Client: What is the target?

Consultant: It is a bacterial NTP pyrophosphohydrolase, or possibly one domain of it.

Target sequence: MEENYIKRIRSLVGNEYIMVNATAVVIVNDSGEVLLEKRSDNNLWGLPGGLMELNETIKEAAIREVKEETNLDVCLTRFIGVFSNPFMRWKELDYAKVFTFAFTAKVIGGELKINDHESLEMKYFAYEELPPLHSIDTIEIIEQYYNFNKIMIEGEIYDG

Client: And which site does this 64-residue minibinder cover?

Starting sequence: MKAEDRLVRLVEEEAKKDPRIAKVLKQVLEYAEVQAAEEPDEERREEEFERALDFAKRMVKRRR

Computed backbone of the complex, before any changes:
Amino acid sequence: MEENYIKRIRSLVGNEYIMVNATAVVIVNDSGEVLLEKRSDNNLWGLPGGLMELNETIKEAAIREVKEETNLDVCLTRFIGVFSNPFMRWKELDYAKVFTFAFTAKVIGGELKINDHESLEMKYFAYEELPPLHSIDTIEIIEQYYNFNKIMIEGEIYDG
Amino acid sequence: MKAEDRLVRLVEEEAKKDPRIAKVLKQVLEYAEVQAAEEPDEERREEEFERALDFAKRMVKRRR
């Protein structure tokens, strides 16, 4: 099935170091608090998002992942940037370089609830009270949203 | 000097200068400490702190 692209690639190449794409979405409430999910794999907090599949655009993937994980319907409002992690560990997948496309979004429907087994808890946090985050990319994305109004490409501000 | 000690020192020094950067640097340190606690191999623990230190330095430069 095409919606499980990473499993298919792993069946072909095993544990080789591969490159994949993911999305992350900054969702804020009217108070400006950011929605985070506590991850079951490490008990650290991250943004809604996940790996892209072949038969969707980047924006479609971002919206789909939010719906799947949080039950929220969103529209994307701003592109934050592209972030890379050269050494992502993922349970059964082990080892991949991940490019993450990050967006901001507004909720347009649905009601927040935990929709999958990979999330232990979901909660809005004020920027001043952020919990421990699961990746440097997540830290950078959130910082970019709150404190910088420019697109970021792999650690550099895009001013082009 | 070990990357952890360098990161702690950087966080302490820069936090005195700017409260906004202090928050980001504290997040970076907390991330690194949690990752290192899960890693039994000393070399890999050092690598986690090296990556965190490099990121922290970038955040400091970005604020200047």
């Amino acid at each position: 099935m095409e919606e499980n692209y990473i499993k298919r690639i792993r069946s072909l190449v095993g544990n080789e170091y591969i490159m994949v794409n993911a999305t992350a979405v900054v969702i804020v409430n009217d108070s400006g608090e950011v929605l985070l999910e506590k991850r079951s794999d490490n008990n650290l907090w991250g943004l809604p998002g996940g790996l892209m599949e072949l038969n969707e655009t980047i924006k479609e993937a971002a919206i789909r992942e939010v719906k799947e994980e949080t039950n929220l319907d969103v529209c994307l409002t701003r592109f934050i940037g592209v972030f890379s992690n050269p050494f992502m560990r993922w349970k059964e997948l082990d080892y991949a370089k991940v490019f993450t496309f990050a967006f901001t979004a507004k909720v347009i429907g649905g009601e927040l609830k935990i929709n999958d087994h990979e999330s232990l808890e979901m909660k809005y946090f004020a920027y001043e009270e952020l919990p421990p985050l699961h990746s440097i990319d997540t830290i950078e994305i959130i910082e970019q949203y709150y404190n910088f109004n420019k697109i970021m490409i792999e650690g550099e501000i895009y001013d082009g | 000097m070990k990357a952890e000690d360098r990161l702690v020192r950087l966080v302490e020094e820069e936090a005195k200068k700017d409260p906004r950067i202090a928050k980001v640097l504290k997040q970076v340190l907390e991330y690194a400490e949690v990752q290192a606690a899960e890693e039994p191999d000393e070399e890999r623990r050092e690598e986690e702190f090296e990556r965190a230190l490099d990121f922290a330095k970038r955040m400091v430069k970005r604020r200047r």

Consultant: Binder helices 2 and 3 lie against a target loop, Y127 to S135, and the following helix, which displays I136, I139, E140 and E143. Every structure and effect here is computed, with no laboratory measurement behind it. Each round is compared with the reference, the best design so far.

Client: Round 1 makes Q27H, R44S and A52M in the binder. What happens?

Consultant: Predicted affinity falls, and no reliable pose emerges. In the reference, binder Q27 on helix 2 hydrogen-bonds to the backbone of target L130 and P131. A rigid histidine ring may not reproduce that, though the other substitutions could be responsible.

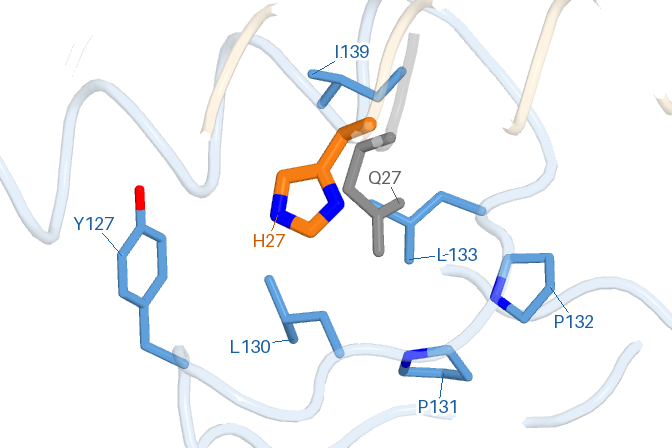
Q27H beside target L130, P131 and L133, with the old side chain gray, the new one orange and target residues blue. Here and below, any dashes link polar atoms that lie close in one sampled model; the description keeps to bonds found in a majority of the models.

Client: Round 2 tries R20Y, V28M and R58Q.

Consultant: These are expected to reduce affinity, and the binder's placement becomes uncertain. Binder V28 normally rests on target I139, where methionine may be too long. Glutamine also cannot keep binder R58's salt bridge to target E140. R20, in a binder loop, only grazes target N147.

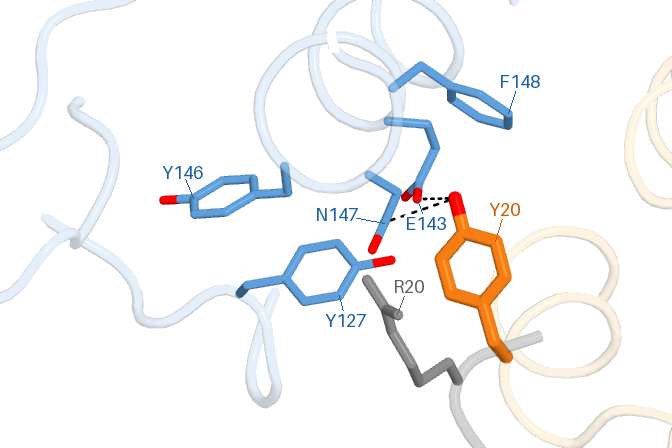
R20Y near target Y127 and N147.

Client: What about R51K, R62V and R63Q in round 3?

Consultant: The set is predicted to diminish binding, with no dependable complex. On binder helix 3, R62 and R63 pair with target E140 and E143, and R62 also lies against target F148 and M152. Removing both positive charges from this acidic patch is a plausible cause.

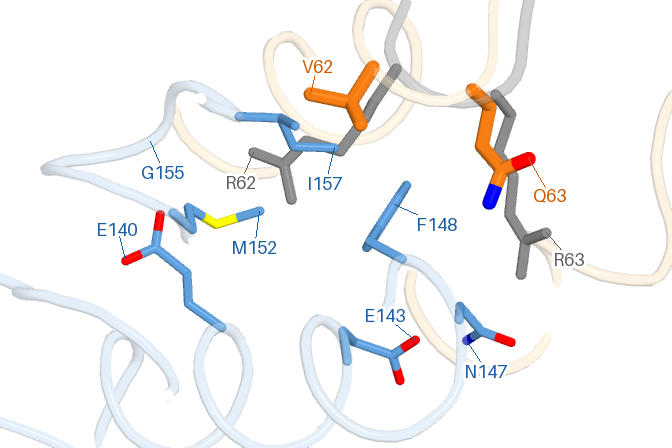
R62V and R63Q with target E140, E143 and F148.

Client: Round 4 brings V34L and R44E.

Consultant: Predicted affinity is essentially unchanged. Binder L34 touches target L44 just as valine does. Binder R44 sits near the like-charged target R89, so reversing its charge looks attractive, but the glutamate finds no lasting partner. Binder R58 also loses its salt bridge.

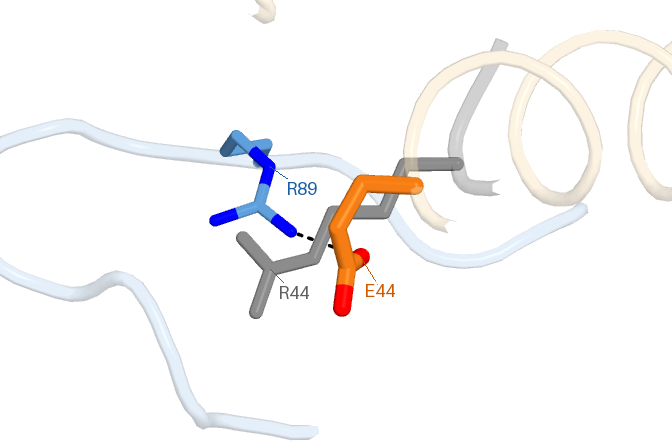
R44E near target R89.

Client: And V24F, F55Y and R63E in round 5?

Consultant: Predicted affinity drops, and the model cannot settle on a pose. Binder V24 and R63 both meet target E143, so glutamate at 63 could turn attraction into repulsion. The added bulk at 24, or a hydroxyl at 55 near target I136 and I139, may also fit poorly.

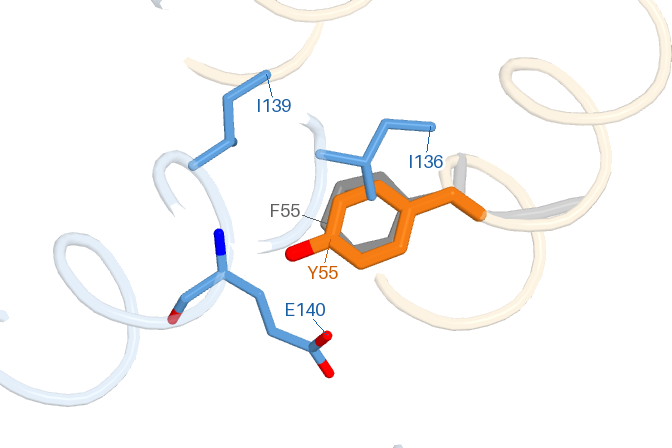
F55Y, overlaid on the reference pose, with target I136, I139 and E140.

Client: Round 6 has V24N, R51D and R63W.

Consultant: Binding is predicted to hold about level. Binder N24 hydrogen-bonds to target Y127. Binder W63 trades the salt bridge to target E143 for a hydrogen bond and spreads over target N147 and F148. Losses at binder V28, V34 and R58 may offset these gains, so the starting design remains the reference.

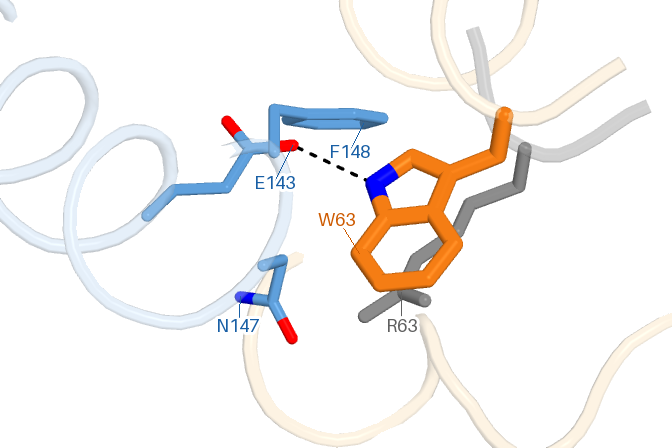
R63W with target E143, N147 and F148.

Client: How do A52W and R58N fare in round 7?

Consultant: They are expected to reduce affinity, leaving no trustworthy pose. Binder A52 on helix 3 only brushes target I136, but there may be no room for tryptophan. Asparagine at 58 also gives up the charge that pairs with target E140.

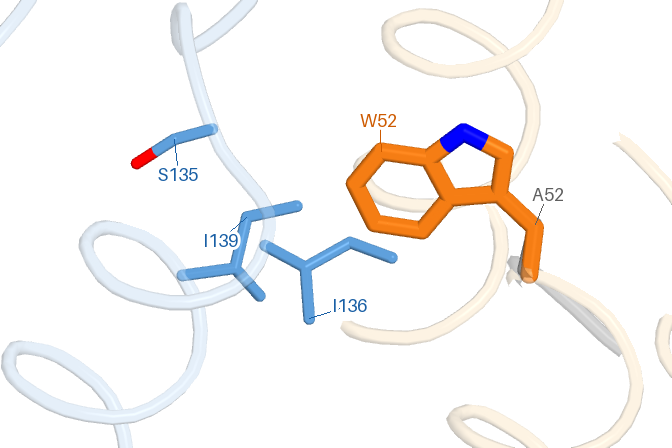
A52W, overlaid on the reference pose, with target S135, I136 and I139.

Client: Round 8 makes V24L, Q27N and V34H, all on helix 2.

Consultant: Predicted affinity rises sharply, and all three enter the reference. Where valine meets only target E143, binder L24 also reaches target Y127 and I139. Binder N27 hydrogen-bonds to the backbone of target P131 and L133, rather than L130 and P131. Binder H34 stays on target L44.

Client: Why might that matter?

Consultant: Leucine probably covers more nonpolar surface, while the shorter amide may suit the loop's backbone and have less flexibility to lose. No substitution is isolated, though. The gain comes even as binder R58 and R63 lose their salt bridges.

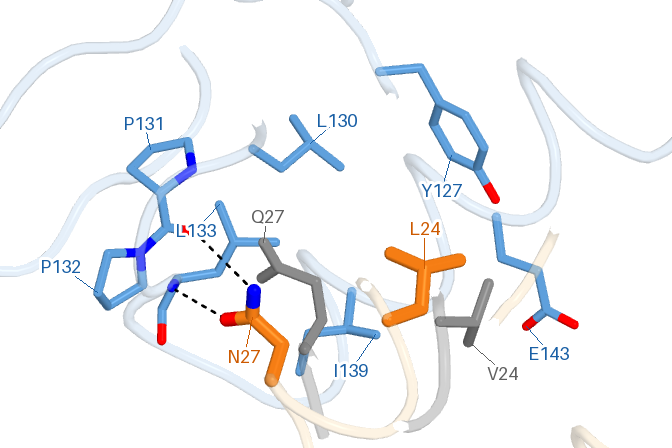
Q27N and V24L with target Y127, P131, L133 and I139.

Client: Round 9 tries L24V, N27G and Q35I.

Consultant: They are predicted to diminish binding greatly, and the binder shifts. Its V24 retreats to target E143 alone, and glycine at 27 has no side chain to bond with the loop. Binder position 35 makes no stable contact either way. This supports the importance of 24 and 27 without separating them.

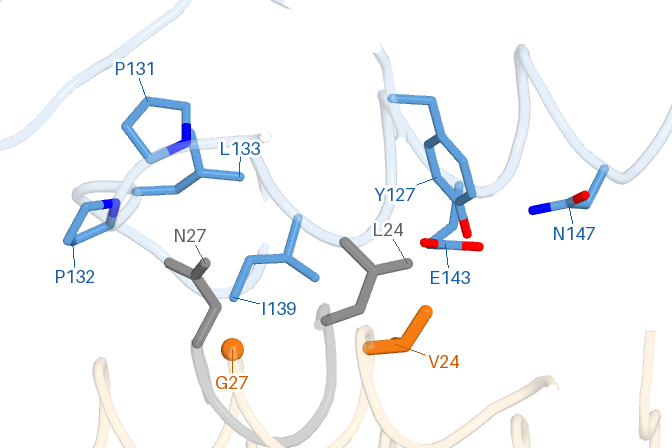
L24V and N27G with target Y127, P131, L133 and I139.

Client: What do R51E, F55M and R63F do in round 10?

Consultant: Predicted affinity barely moves, so the reference stands. Binder M55 covers target I136 and E140 as phenylalanine does, and adds I139. Binder F63 extends from target N147 to E143 and F148, while binder E51 largely lets go of target F87. More contact evidently need not improve the prediction.

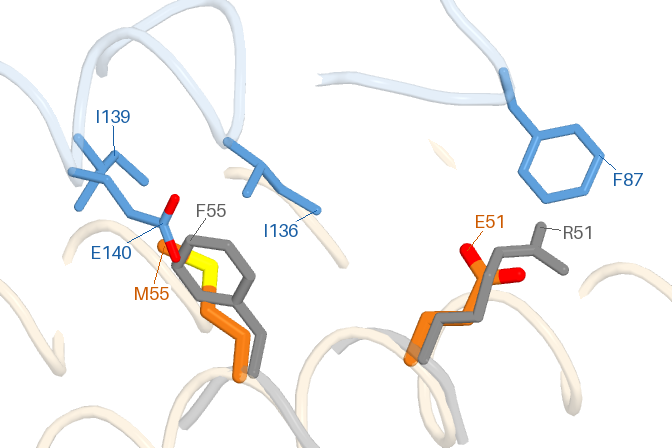
F55M and R51E with target F87, I136, I139 and E140.

Client: Round 11 combines F55V, M59F and R63H.

Consultant: A large fall in affinity is predicted. Binder V55 keeps only target I136, F59 spreads from target E143 onto I139 and E140, and H63 hydrogen-bonds to E143. Binder R62 loses its salt bridge to E140, although R58 regains one. The ring at 59 may crowd R62, and branched valine favors helices poorly.

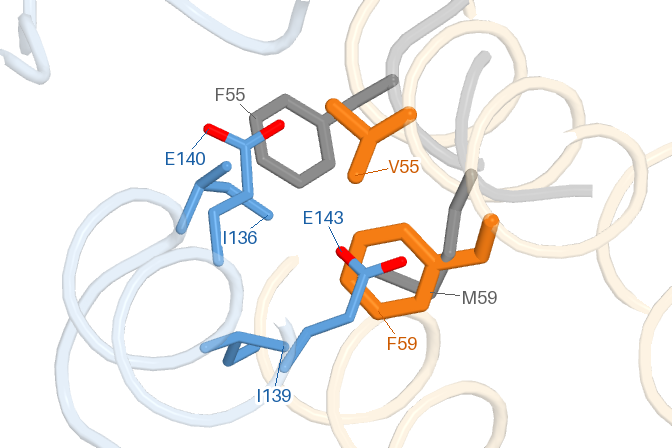
M59F and F55V with target I136, I139, E140 and E143.

Client: And R9E with R63H in round 12?

Consultant: This pair is expected to enhance affinity, and both join the reference. Arginine at binder position 63 touches only target N147, whereas histidine hydrogen-bonds to it and also lies against target E143 and F148. Position 9, on binder helix 1, has no steady contact, so H63 is the likelier contributor. That points to positions 55 or 59 for round 11's loss.

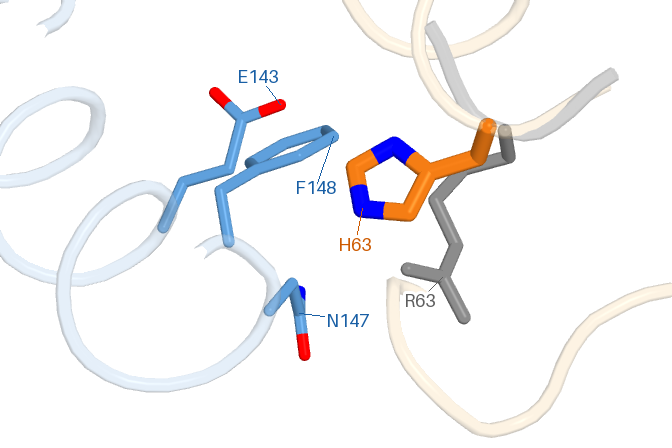
R63H with target E143, N147 and F148.

Client: Round 13 makes R20Y, L24E and R62L.

Consultant: Predicted affinity falls steeply, with no credible pose. Glutamate at binder position 24 would put a negative charge by target I139 and E143. Leucine cannot replace binder R62's salt bridges to target E140 and E143 or its hydrogen bond to the target G155 backbone. Either could be costly.

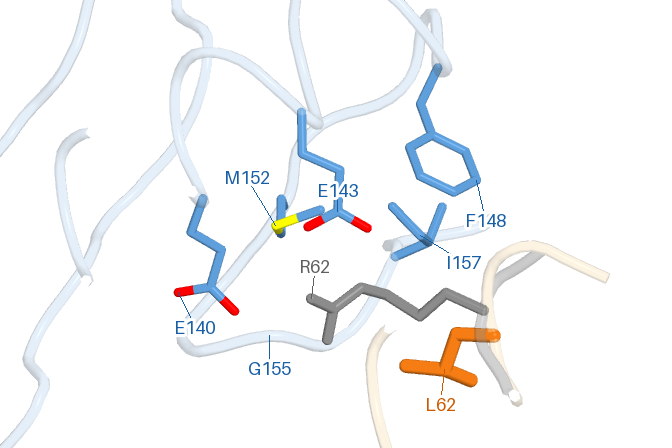
R62L, overlaid on the reference pose, with target E140, E143 and G155.

Client: What about E30A, F55A and R64Q in round 14?

Consultant: They are predicted to boost binding, and all are carried forward. Binder A55 keeps target I136 but gives up I139 and E140. Meanwhile binder R58 pairs with E140 again, and H63 hydrogen-bonds to target E143. Small, helix-favoring alanine may let helix 3 settle better, though the credit is uncertain. Binder positions 30 and 64 barely engage the target, if at all.

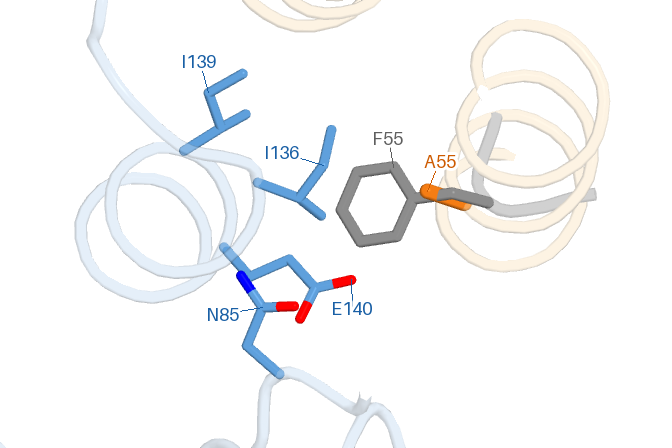
F55A with target I136, I139 and E140.

Client: Round 15 brings K23R, E39I and R62L.

Consultant: These are expected to reduce affinity substantially. Binder L62 touches target F148 and I157 but forms none of arginine's polar bonds. Binder I39 loses the salt bridge to target R89, and R23 moves from target E129 and L130 to E128. Binder L24 also leaves target Y127 and I139, so the disruption is widespread.

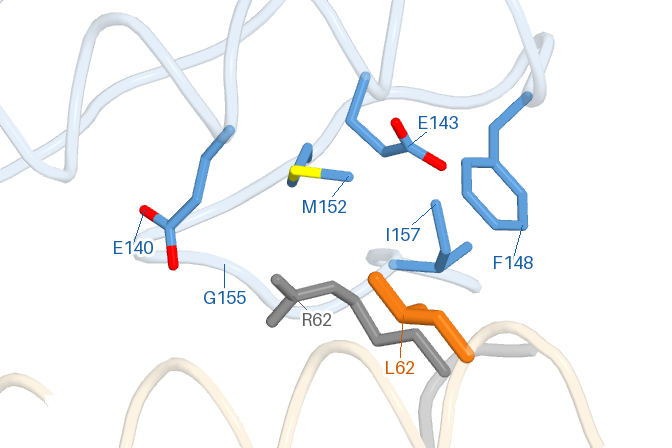
R62L with target E140, E143, F148 and I157.

Client: And V28N, A55P and R58K in round 16?

Consultant: Predicted affinity drops heavily, and no convincing arrangement remains. Proline probably distorts binder helix 3, and asparagine at 28 would place a polar group against target I136 and I139. Lysine keeps the charge facing target E140, making it the mildest change chemically.

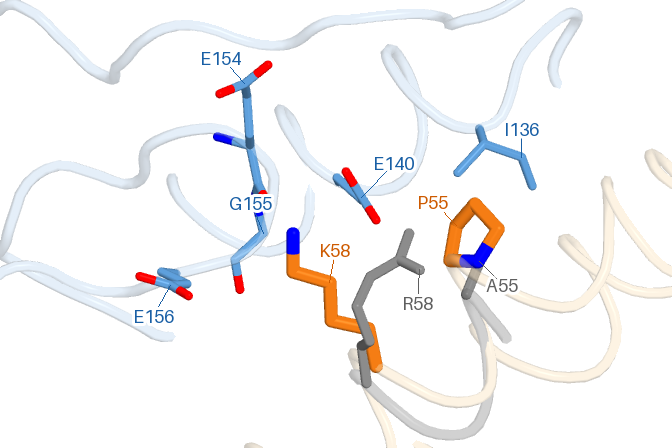
R58K and A55P, overlaid on the reference pose, with target I136 and E140.

Client: Round 17 tries R20H, H34Y and E39D.

Consultant: The set is predicted to diminish binding markedly. Binder Y34 adds target N42 to its contact with target L44. However, binder H20 loses the backbone hydrogen bond to target Y127, and the shorter D39 scarcely reaches target R89. Those losses may outweigh the added contact.

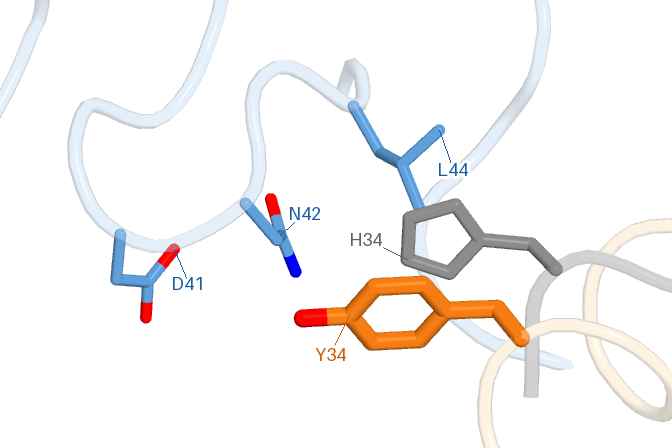
H34Y with target D41, N42 and L44.

Client: Which design is best overall?

Consultant: The round 14 design, with a confidently modelled interface and far higher predicted affinity than the start. It carries R9E, V24L, Q27N, E30A, V34H, F55A, R63H and R64Q.

Final sequence: MKAEDRLVELVEEEAKKDPRIAKLLKNVLAYAEHQAAEEPDEERREEEFERALDAAKRMVKRHQ

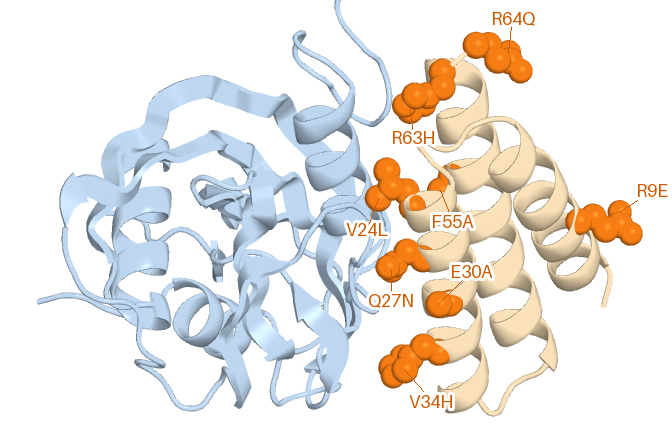
The final complex, with the target pale blue, the binder pale orange and side chains that differ from the start as orange spheres.

Client: So what does this target want from a binder?

Consultant: On binder helix 2, the predictions favor leucine at 24 against target Y127 and I139, and asparagine at 27 bonding to the target loop's backbone. The compact, nonpolar V28 and aromatic Y31 stay beside target I136.

On helix 3, they favor arginine at 62 for target E140 and E143, and histidine at 63 for target E143, N147 and F148. Alanine suffices at 55, while R58's salt bridge comes and goes. In the binder's loops, R20 and E39 look worth keeping for target Y127 and R89.

Client: And what should I avoid?

Consultant: The predictions disfavor sets that remove arginine at 62, put acid at 24 or 63, place glycine at 27 or proline at 55, or add bulky rings at 52 or 59. Because every round combines substitutions, each of these preferences is an inference.